The starting design is a nanobody modelled against sulfite reductase from an unclassified Thermopetrobacter, with all three CDRs and part of its framework meeting the target.

Target sequence, possibly a single domain of the enzyme: MPTTIQHIIHPGATSDTPEFPDAPPEWSPAMAVERAKELGIEMTDEIREVIRVLQGAYRDEPEPPLRRLHDALEGRFAKQGGVKHLYAVFGRGPITAGCYLAGLQPPAGAVDQGFGSVA

Starting binder: QVQLQESGGGLVQAGGSLRLSCAASGRTSRIHKMGWFRQAPGKEREFVAAIILIVDNTKYVDSVKGRFTISRDNSKNTVYLEMNSLKPEDTAVYYCGAITDPFALHDYLSAVDYWGQGTQVTVSS

The predicted pose of the binder on its target:
């Protein structure tokens, strides 16, 4: 197992074509792996694609509405069964869990997210 | 900017139960994770339980699994620790900790930004 996976092993996964072109400033692939472990989720290529889709949506719109994220995931994964498929893959709501893995704040109206939220 | 106040500690016989509360005030919307920690006399503070608020995920130290439950009430900005089947070894000052850095990694104790003052739990044999 190469030591580069956690944070510096492939620091620019590529210096020419970064695996996560829309990542937030302090986010790293290693952070996503650790967060997946916290949630009991296997970090697969499909989960990495969910992260990329969500990060891209936030680059296009800094506070995207829940519907925008749902539609982005539904479209990207339509052949696999859309968001219902992703619910099974994550074992929980894929937008909130995906945002957690992606270093993003989930939109208002997602499932109960923190203090001050309407329950 | 965040203030935490614990309550619910006390003296209880072994096998008994207590429920601790941690009320958060101030800039509570910035809190990412909340945790319970404890410090027995002469020992270092140790992790007990945590909750990742946005995904409602919980973690426990092995010695309390099945006996303690962390939960939250977002409308009251409060986190709870329900402690059942208490043992004398659970005797400690219990602290609530808040983590506001959304990029903090898995080590809960070192990531705490704000601490409460603590509440004493004493379990008599």
């Amino acid at each position: 197992m190469p030591t580069t996976i956690q944070h510096i092993i492939h620091p620019g996964a590529t210096s020419d074509t970064p695996e996560f072109p829309d990542a937030p400033p302090e986010w790293s692939p290693a952070m996503a792996v650790e967060r997946a472990k916290e949630l009991g989720i296997e970090m697969t290529d499909e989960i990495r694609e969910v992260i990329r889709v969500l990060q891209g949506a936030y680059r296009d719109e800094p506070e995207p509405p829940l519907r925008r994220l749902h539609d982005a995931l539904e479209g990207r994964f339509a052949k696999q069964g859309g968001v219902k498929h992703l619910y099974a893959v994550f074992g929980r709501g894929p937008i909130t869990a995906g945002c957690y893995l992606a270093g993003l704040q989930p939109p208002a109206g997602a499932v109960d997210q923190g203090f001050g939220s309407v329950a | 900017q965040v203030q935490l106040q614990e309550s619910g500690g006390g003296l209880v016989q072994a096998g008994g139960s207590l429920r601790l509360s941690c009320a958060a005030s101030g800039r509570t919307s910035r809190i990412h994770k909340m945790g319970w920690f404890r410090q027995a006399p002469g020992k270092e503070r140790e992790f007990v339980a945590a909750i990742i608020l946005i995904v409602d995920n919980t973690k426990y130290v092995d010695s309390v699994k099945g006996r303690f439950t962390i939960s939250r009430d977002n409308s009251k900005n409060t986190v709870y620790l329900e402690m059942n089947s208490l043992k004398p070894e659970d005797t400690a000052v219990y602290y609530c900790g808040a983590i506001t850095d959304p990029f903090a990694l898995h080590d809960y104790l070192s990531a705490v930004d704000y601490w409460g003052q603590g509440t004493q739990v004493t379990v008599s044999s």

All structures and binding outcomes here are computed, not measured. Numbering is sequential along each chain and follows no antibody scheme.

Binder His32, Ile52, Ile54 and Val55 gather around target Tyr100, while binder Thr28, Met34, Leu53, Asn77 and Val79 surround target Phe115. In CDR3, Phe103 rests against target Glu26, Trp27 and Met31, and in CDR1, Lys33 forms a salt bridge with target Glu38. Each design alters the best binder so far, called the template, and is compared with it.

According to the prediction, p.Arg30Asn + p.Asn57Leu makes the binder better at holding the target. In CDR2, Asn57 hydrogen-bonds to target Arg92 and the Glu38 backbone, whereas Leu57 simply lies against Glu38. In CDR1, Asn30 grazes target Gln105, where arginine has no stable partner. Target Glu38 also gains a salt bridge to binder Lys59 and loses a hydrogen bond to binder Tyr108. Neither change can be credited alone, and both enter the template.

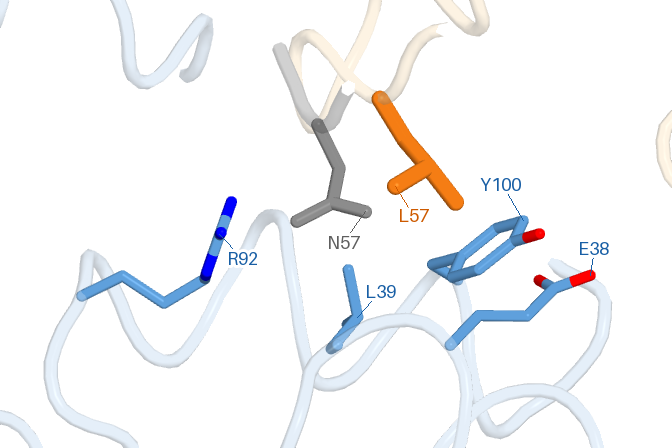
The p.Asn57Leu change, with the old side chain gray, the new one orange, and target Glu38, Leu39, Arg92 and Tyr100 blue. These views use one predicted model apiece and draw its polar contacts as dashes; the text counts only contacts that most of the models share.

The binder with p.Ile54Tyr is expected to bind less avidly than the template. This CDR2 position keeps target Tyr100 and Pro106 and adds Thr96, but binder His32 moves from target Tyr100 to Gln105. The large ring may crowd the site.

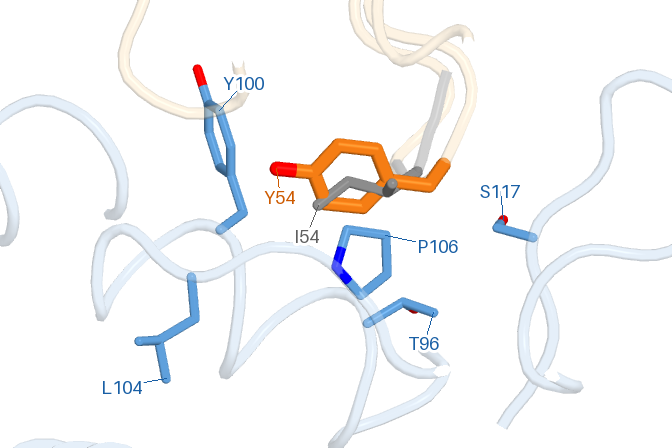
The p.Ile54Tyr change beside target Thr96, Tyr100 and Pro106.

For p.His32Phe, the computed call is better binding. Both rings at this CDR1 position lie against target Tyr100, so the gain may come from a less polar surface meeting the same aromatic partner. Phe32 is carried forward.

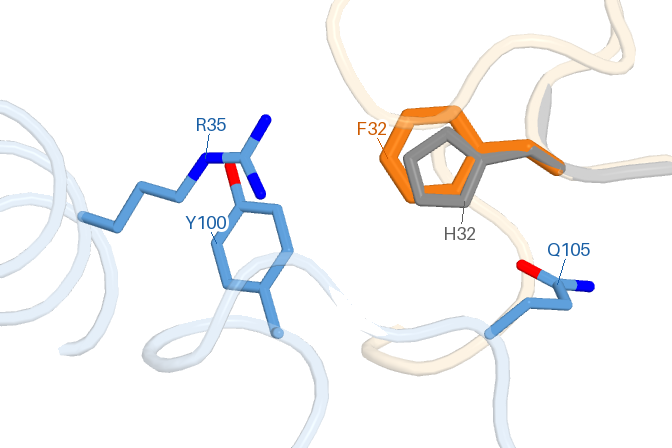
The p.His32Phe change near target Arg35, Tyr100 and Gln105, with the old binder superposed on the new pose.

With p.Asp101Asn + p.Pro102Ile, predicted binding moves upward. In CDR3, Ile102 keeps proline's backbone hydrogen bond to target Arg35 and adds packing against Gly103, Leu104 and Gln105. Binder Asn101 brushes target Glu26, where aspartate has no lasting contact. Added packing, removal of a negative charge near a glutamate, or both may contribute. The template takes both changes.

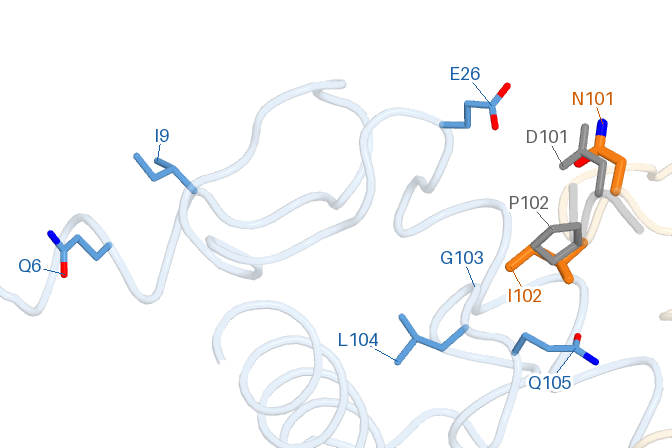
The p.Asp101Asn + p.Pro102Ile changes with target Glu26, Gly103, Leu104 and Gln105.

For modelled binding, p.Ile54Asn is essentially inconsequential. Asparagine retains target Pro106 and Val111 but trades packing against Tyr100 for a hydrogen bond to Gln105, perhaps an even exchange. The template keeps Ile54.

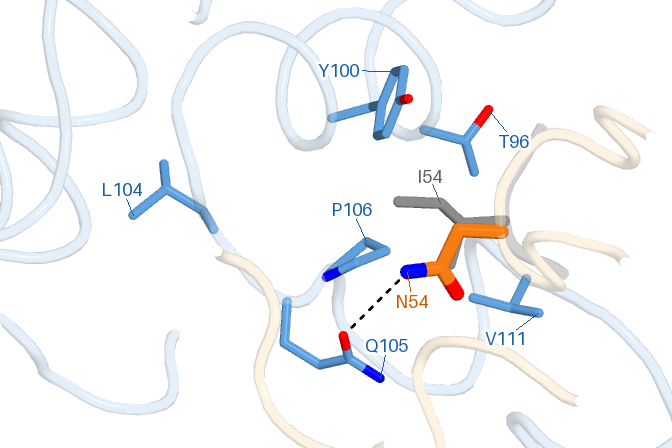
The p.Ile54Asn change among target Tyr100, Gln105, Pro106 and Val111.

The p.Phe103Tyr change seems to do little to predicted binding. The ring still covers target Glu26, Trp27, Met31 and Gly103, losing Pro24 and gaining a hydrogen bond to the Gly103 backbone. That bond may only repay the cost of taking the hydroxyl out of water. Binder Phe103 stays.

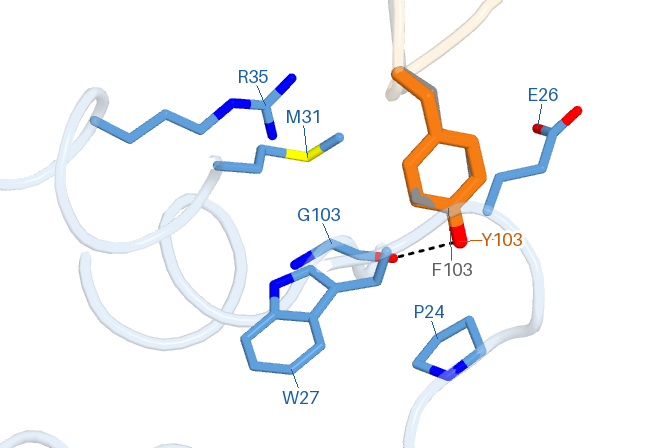
The p.Phe103Tyr change with target Pro24, Trp27, Met31 and Gly103.

By the prediction, p.Leu105Val leaves the binder about as good at holding the target. Neither side chain at this CDR3 position makes a persistent contact. The pose shifts, giving binder Ile31 a backbone hydrogen bond to target Gln105 while binder Leu53 and Val79 leave target Phe115. These effects may cancel, and the change is not kept.

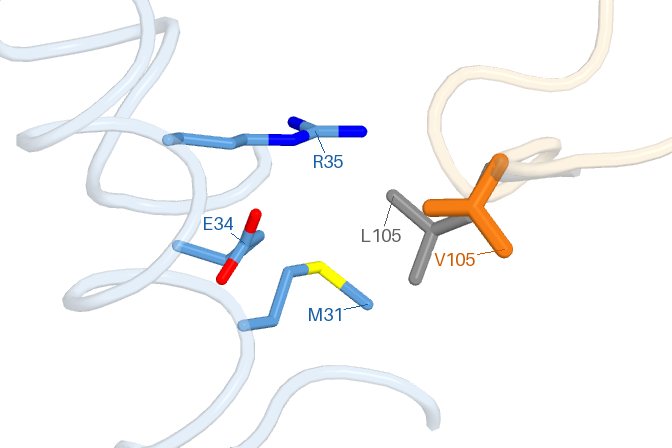
The p.Leu105Val change near target Met31, Glu34 and Arg35.

The binder with p.Ile54Gln is expected to bind about as avidly as the template. Glutamine keeps target Tyr100 and Pro106, loses Val111 and hydrogen-bonds to the backbones of Thr96 and Leu104. As with asparagine, new polar bonds bring no evident net benefit, and the template stands.

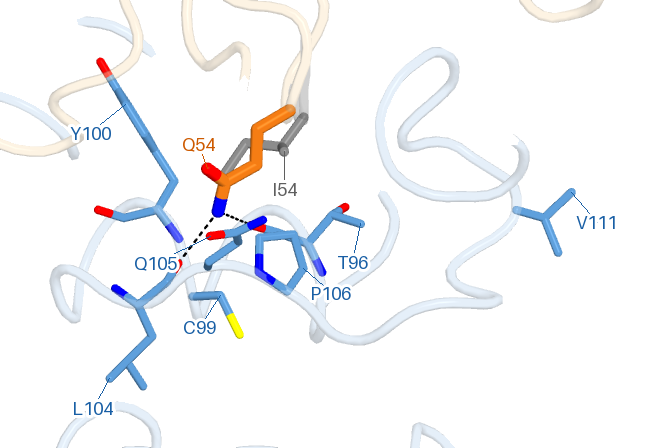
The p.Ile54Gln change among target Thr96, Tyr100, Leu104 and Pro106.

For p.Leu57Asn + p.Leu105Phe, the computed call is worse binding. Restored binder Asn57 again bonds to the target Glu38 backbone and meets Leu39, but leucine's packing against Glu38 and the salt bridge from binder Lys59 disappear. Binder Phe105 newly reaches target Met31 and Glu34. The result fits a preference for leucine at binder position 57, although the bulk at 105 could also be responsible.

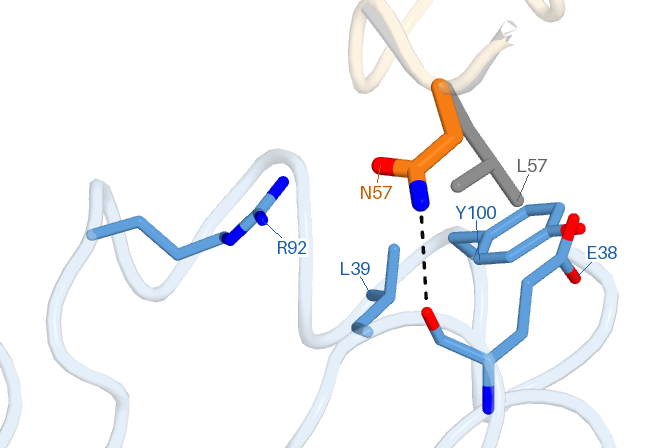
The p.Leu57Asn change beside target Glu38, Leu39 and Arg92.

With p.Leu53Tyr + p.His106Tyr, predicted binding moves downward. In CDR2, Tyr53 gives up leucine's contact with target Phe115 and only skims Val111; binder Val79 loses Phe115 too. In CDR3, Tyr106 lacks histidine's faint contact with target Glu34. Disturbed packing around target Phe115 is a plausible cause, though the changes are not separated.

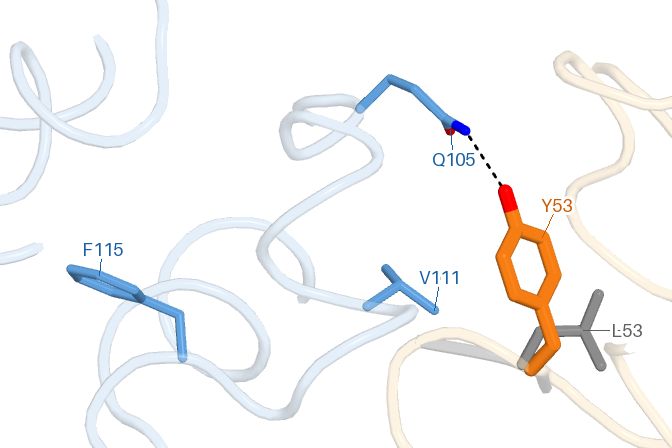
The p.Leu53Tyr change with target Gln105, Val111 and Phe115.

For modelled binding, p.Leu57Arg + p.Phe103Leu is very harmful. Binder Arg57 bonds to the target Glu38 backbone but brings a positive charge close to target Arg92. Binder Leu103 retains target Trp27, Met31 and Gly103 while losing Pro24 and Glu26. Repulsion and reduced coverage may both contribute.

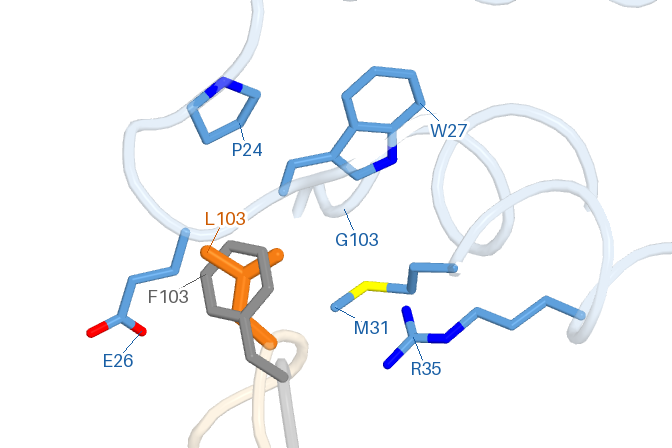
The p.Phe103Leu change with target Pro24, Glu26, Trp27 and Met31.

The p.Ile54Ser change seems to help predicted binding. Serine keeps target Pro106 but gives up Tyr100 and Val111, so the contacts alone do not explain the gain. A small side chain may let CDR2 settle with less strain. Ser54 joins the template.

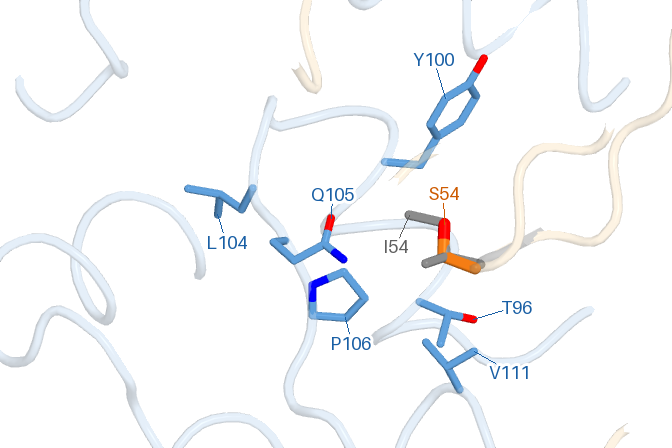
The p.Ile54Ser change near target Tyr100, Pro106 and Val111.

According to the prediction, p.Phe32Asn + p.Ser54Arg makes the binder far worse at holding the target. Binder Asn32 loses target Tyr100, while binder Arg54, for all its length, meets just target Pro106, as serine does. A backbone hydrogen bond from binder Ser29 to target Gln105 also goes. Both the missing ring and the added bulk are plausible causes.

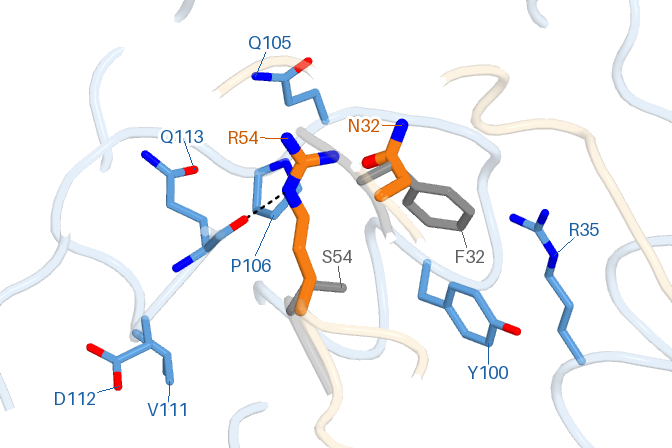
The p.Phe32Asn + p.Ser54Arg changes with target Tyr100, Gln105 and Pro106.

The binder with p.Ile52Val + p.Leu105Gly is expected to bind more avidly than the template. In CDR2, Val52 preserves the contact with target Tyr100, while binder Gly105 sheds leucine's marginal contacts with target Met31 and Arg35. No new contact accounts for the result, though smaller residues might ease the fit. Both are carried forward.

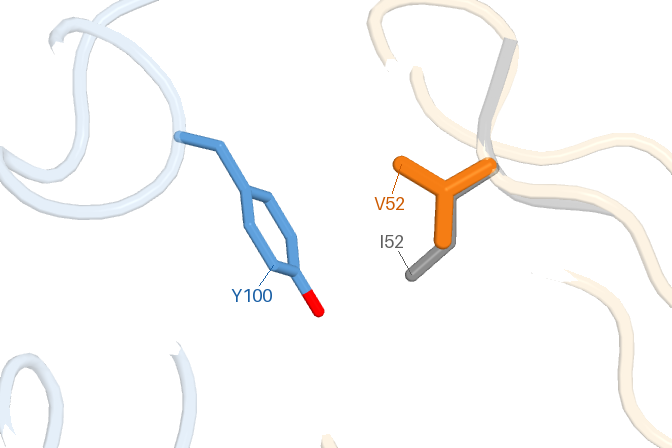
The p.Ile52Val change beside target Tyr100.

For p.Thr28Arg + p.Phe32Leu, the computed call is worse binding. In CDR1, Arg28 loses threonine's light touch on target Phe115, and binder Leu32 lies against target Gln105 instead of Tyr100. Binder Ile31 loses its backbone bond to target Gln105, and binder Ser54 leaves target Pro106. This again suggests, without isolating it, that target Tyr100 favors phenylalanine at binder position 32.

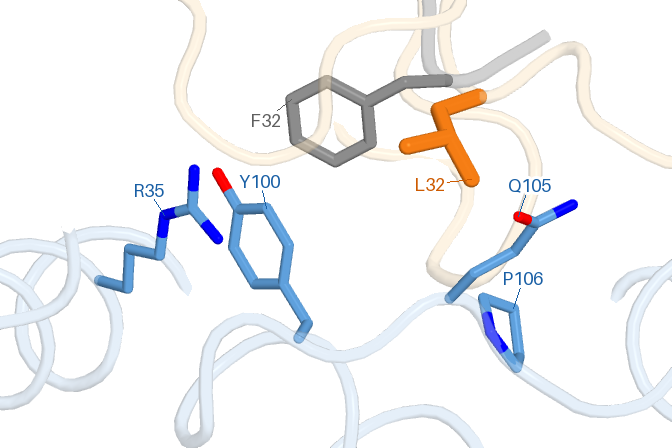
The p.Phe32Leu change near target Tyr100, Gln105 and Pro106.

With p.Ser54Asp + p.Asn101Tyr, predicted binding moves downward. Binder Asp54 still meets target Pro106, and binder Tyr101 engages target Glu26 more fully than asparagine. However, binder Ile102 loses target Gly103 and Gln105, and binder Ile31 loses its backbone bond to the latter. Partly burying a carboxylate may be costly, or the new ring may displace its neighbor.

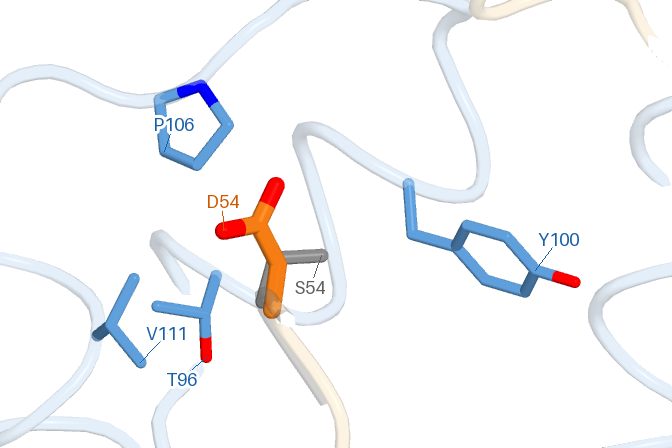
The p.Ser54Asp change among target Thr96, Tyr100, Pro106 and Val111.

The best design overall carries p.Arg30Asn + p.His32Phe + p.Ile52Val + p.Ile54Ser + p.Asn57Leu + p.Asp101Asn + p.Pro102Ile + p.Leu105Gly. It is predicted to bind far better than the starting design, with a confidently modelled interface.

Final binder: QVQLQESGGGLVQAGGSLRLSCAASGRTSNIFKMGWFRQAPGKEREFVAAIVLSVDLTKYVDSVKGRFTISRDNSKNTVYLEMNSLKPEDTAVYYCGAITNIFAGHDYLSAVDYWGQGTQVTVSS

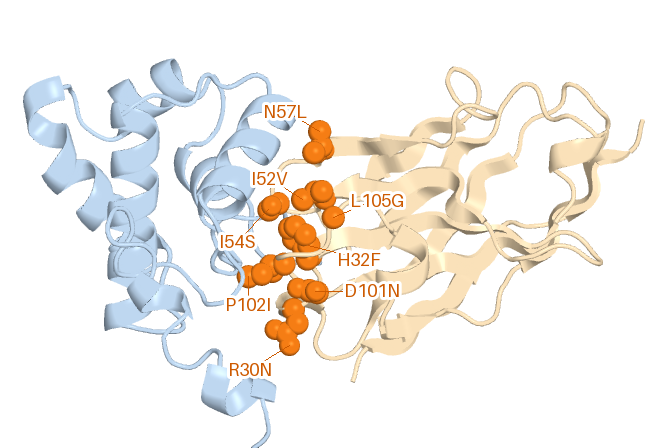
The final complex, with the target pale blue, the binder pale orange and side chains that differ from the start as orange spheres.

The predictions favor largely nonpolar coverage of this target. Target Tyr100 is met by binder Phe32, Val52, Val55 and Leu57, and target Phe115 by binder Ile31, Met34, Leu53 and Val79. In CDR3, an aromatic ring at 103 suits target Trp27 and Met31, and aliphatic Ile102 covers the target loop from Gly103 to Gln105. Binder backbone hydrogen bonds to target Arg35, Arg92 and Gln105 support this packing, as does a salt bridge from framework Arg72 to target Asp112.

On the binder, the clearest computed preferences are phenylalanine at 32 and a small, neutral serine at 54, since each helps alone. Asn30, Val52, Leu57, Asn101, Ile102 and Gly105 are favored only as members of pairs. The predictions argue against tyrosine at 54 and, less certainly, against charge at 54, asparagine or arginine at 57, tyrosine at 53, and removal of the ring at 32 or 103. Extra hydrogen bonds from positions 54 or 103 bring no predicted gain by themselves.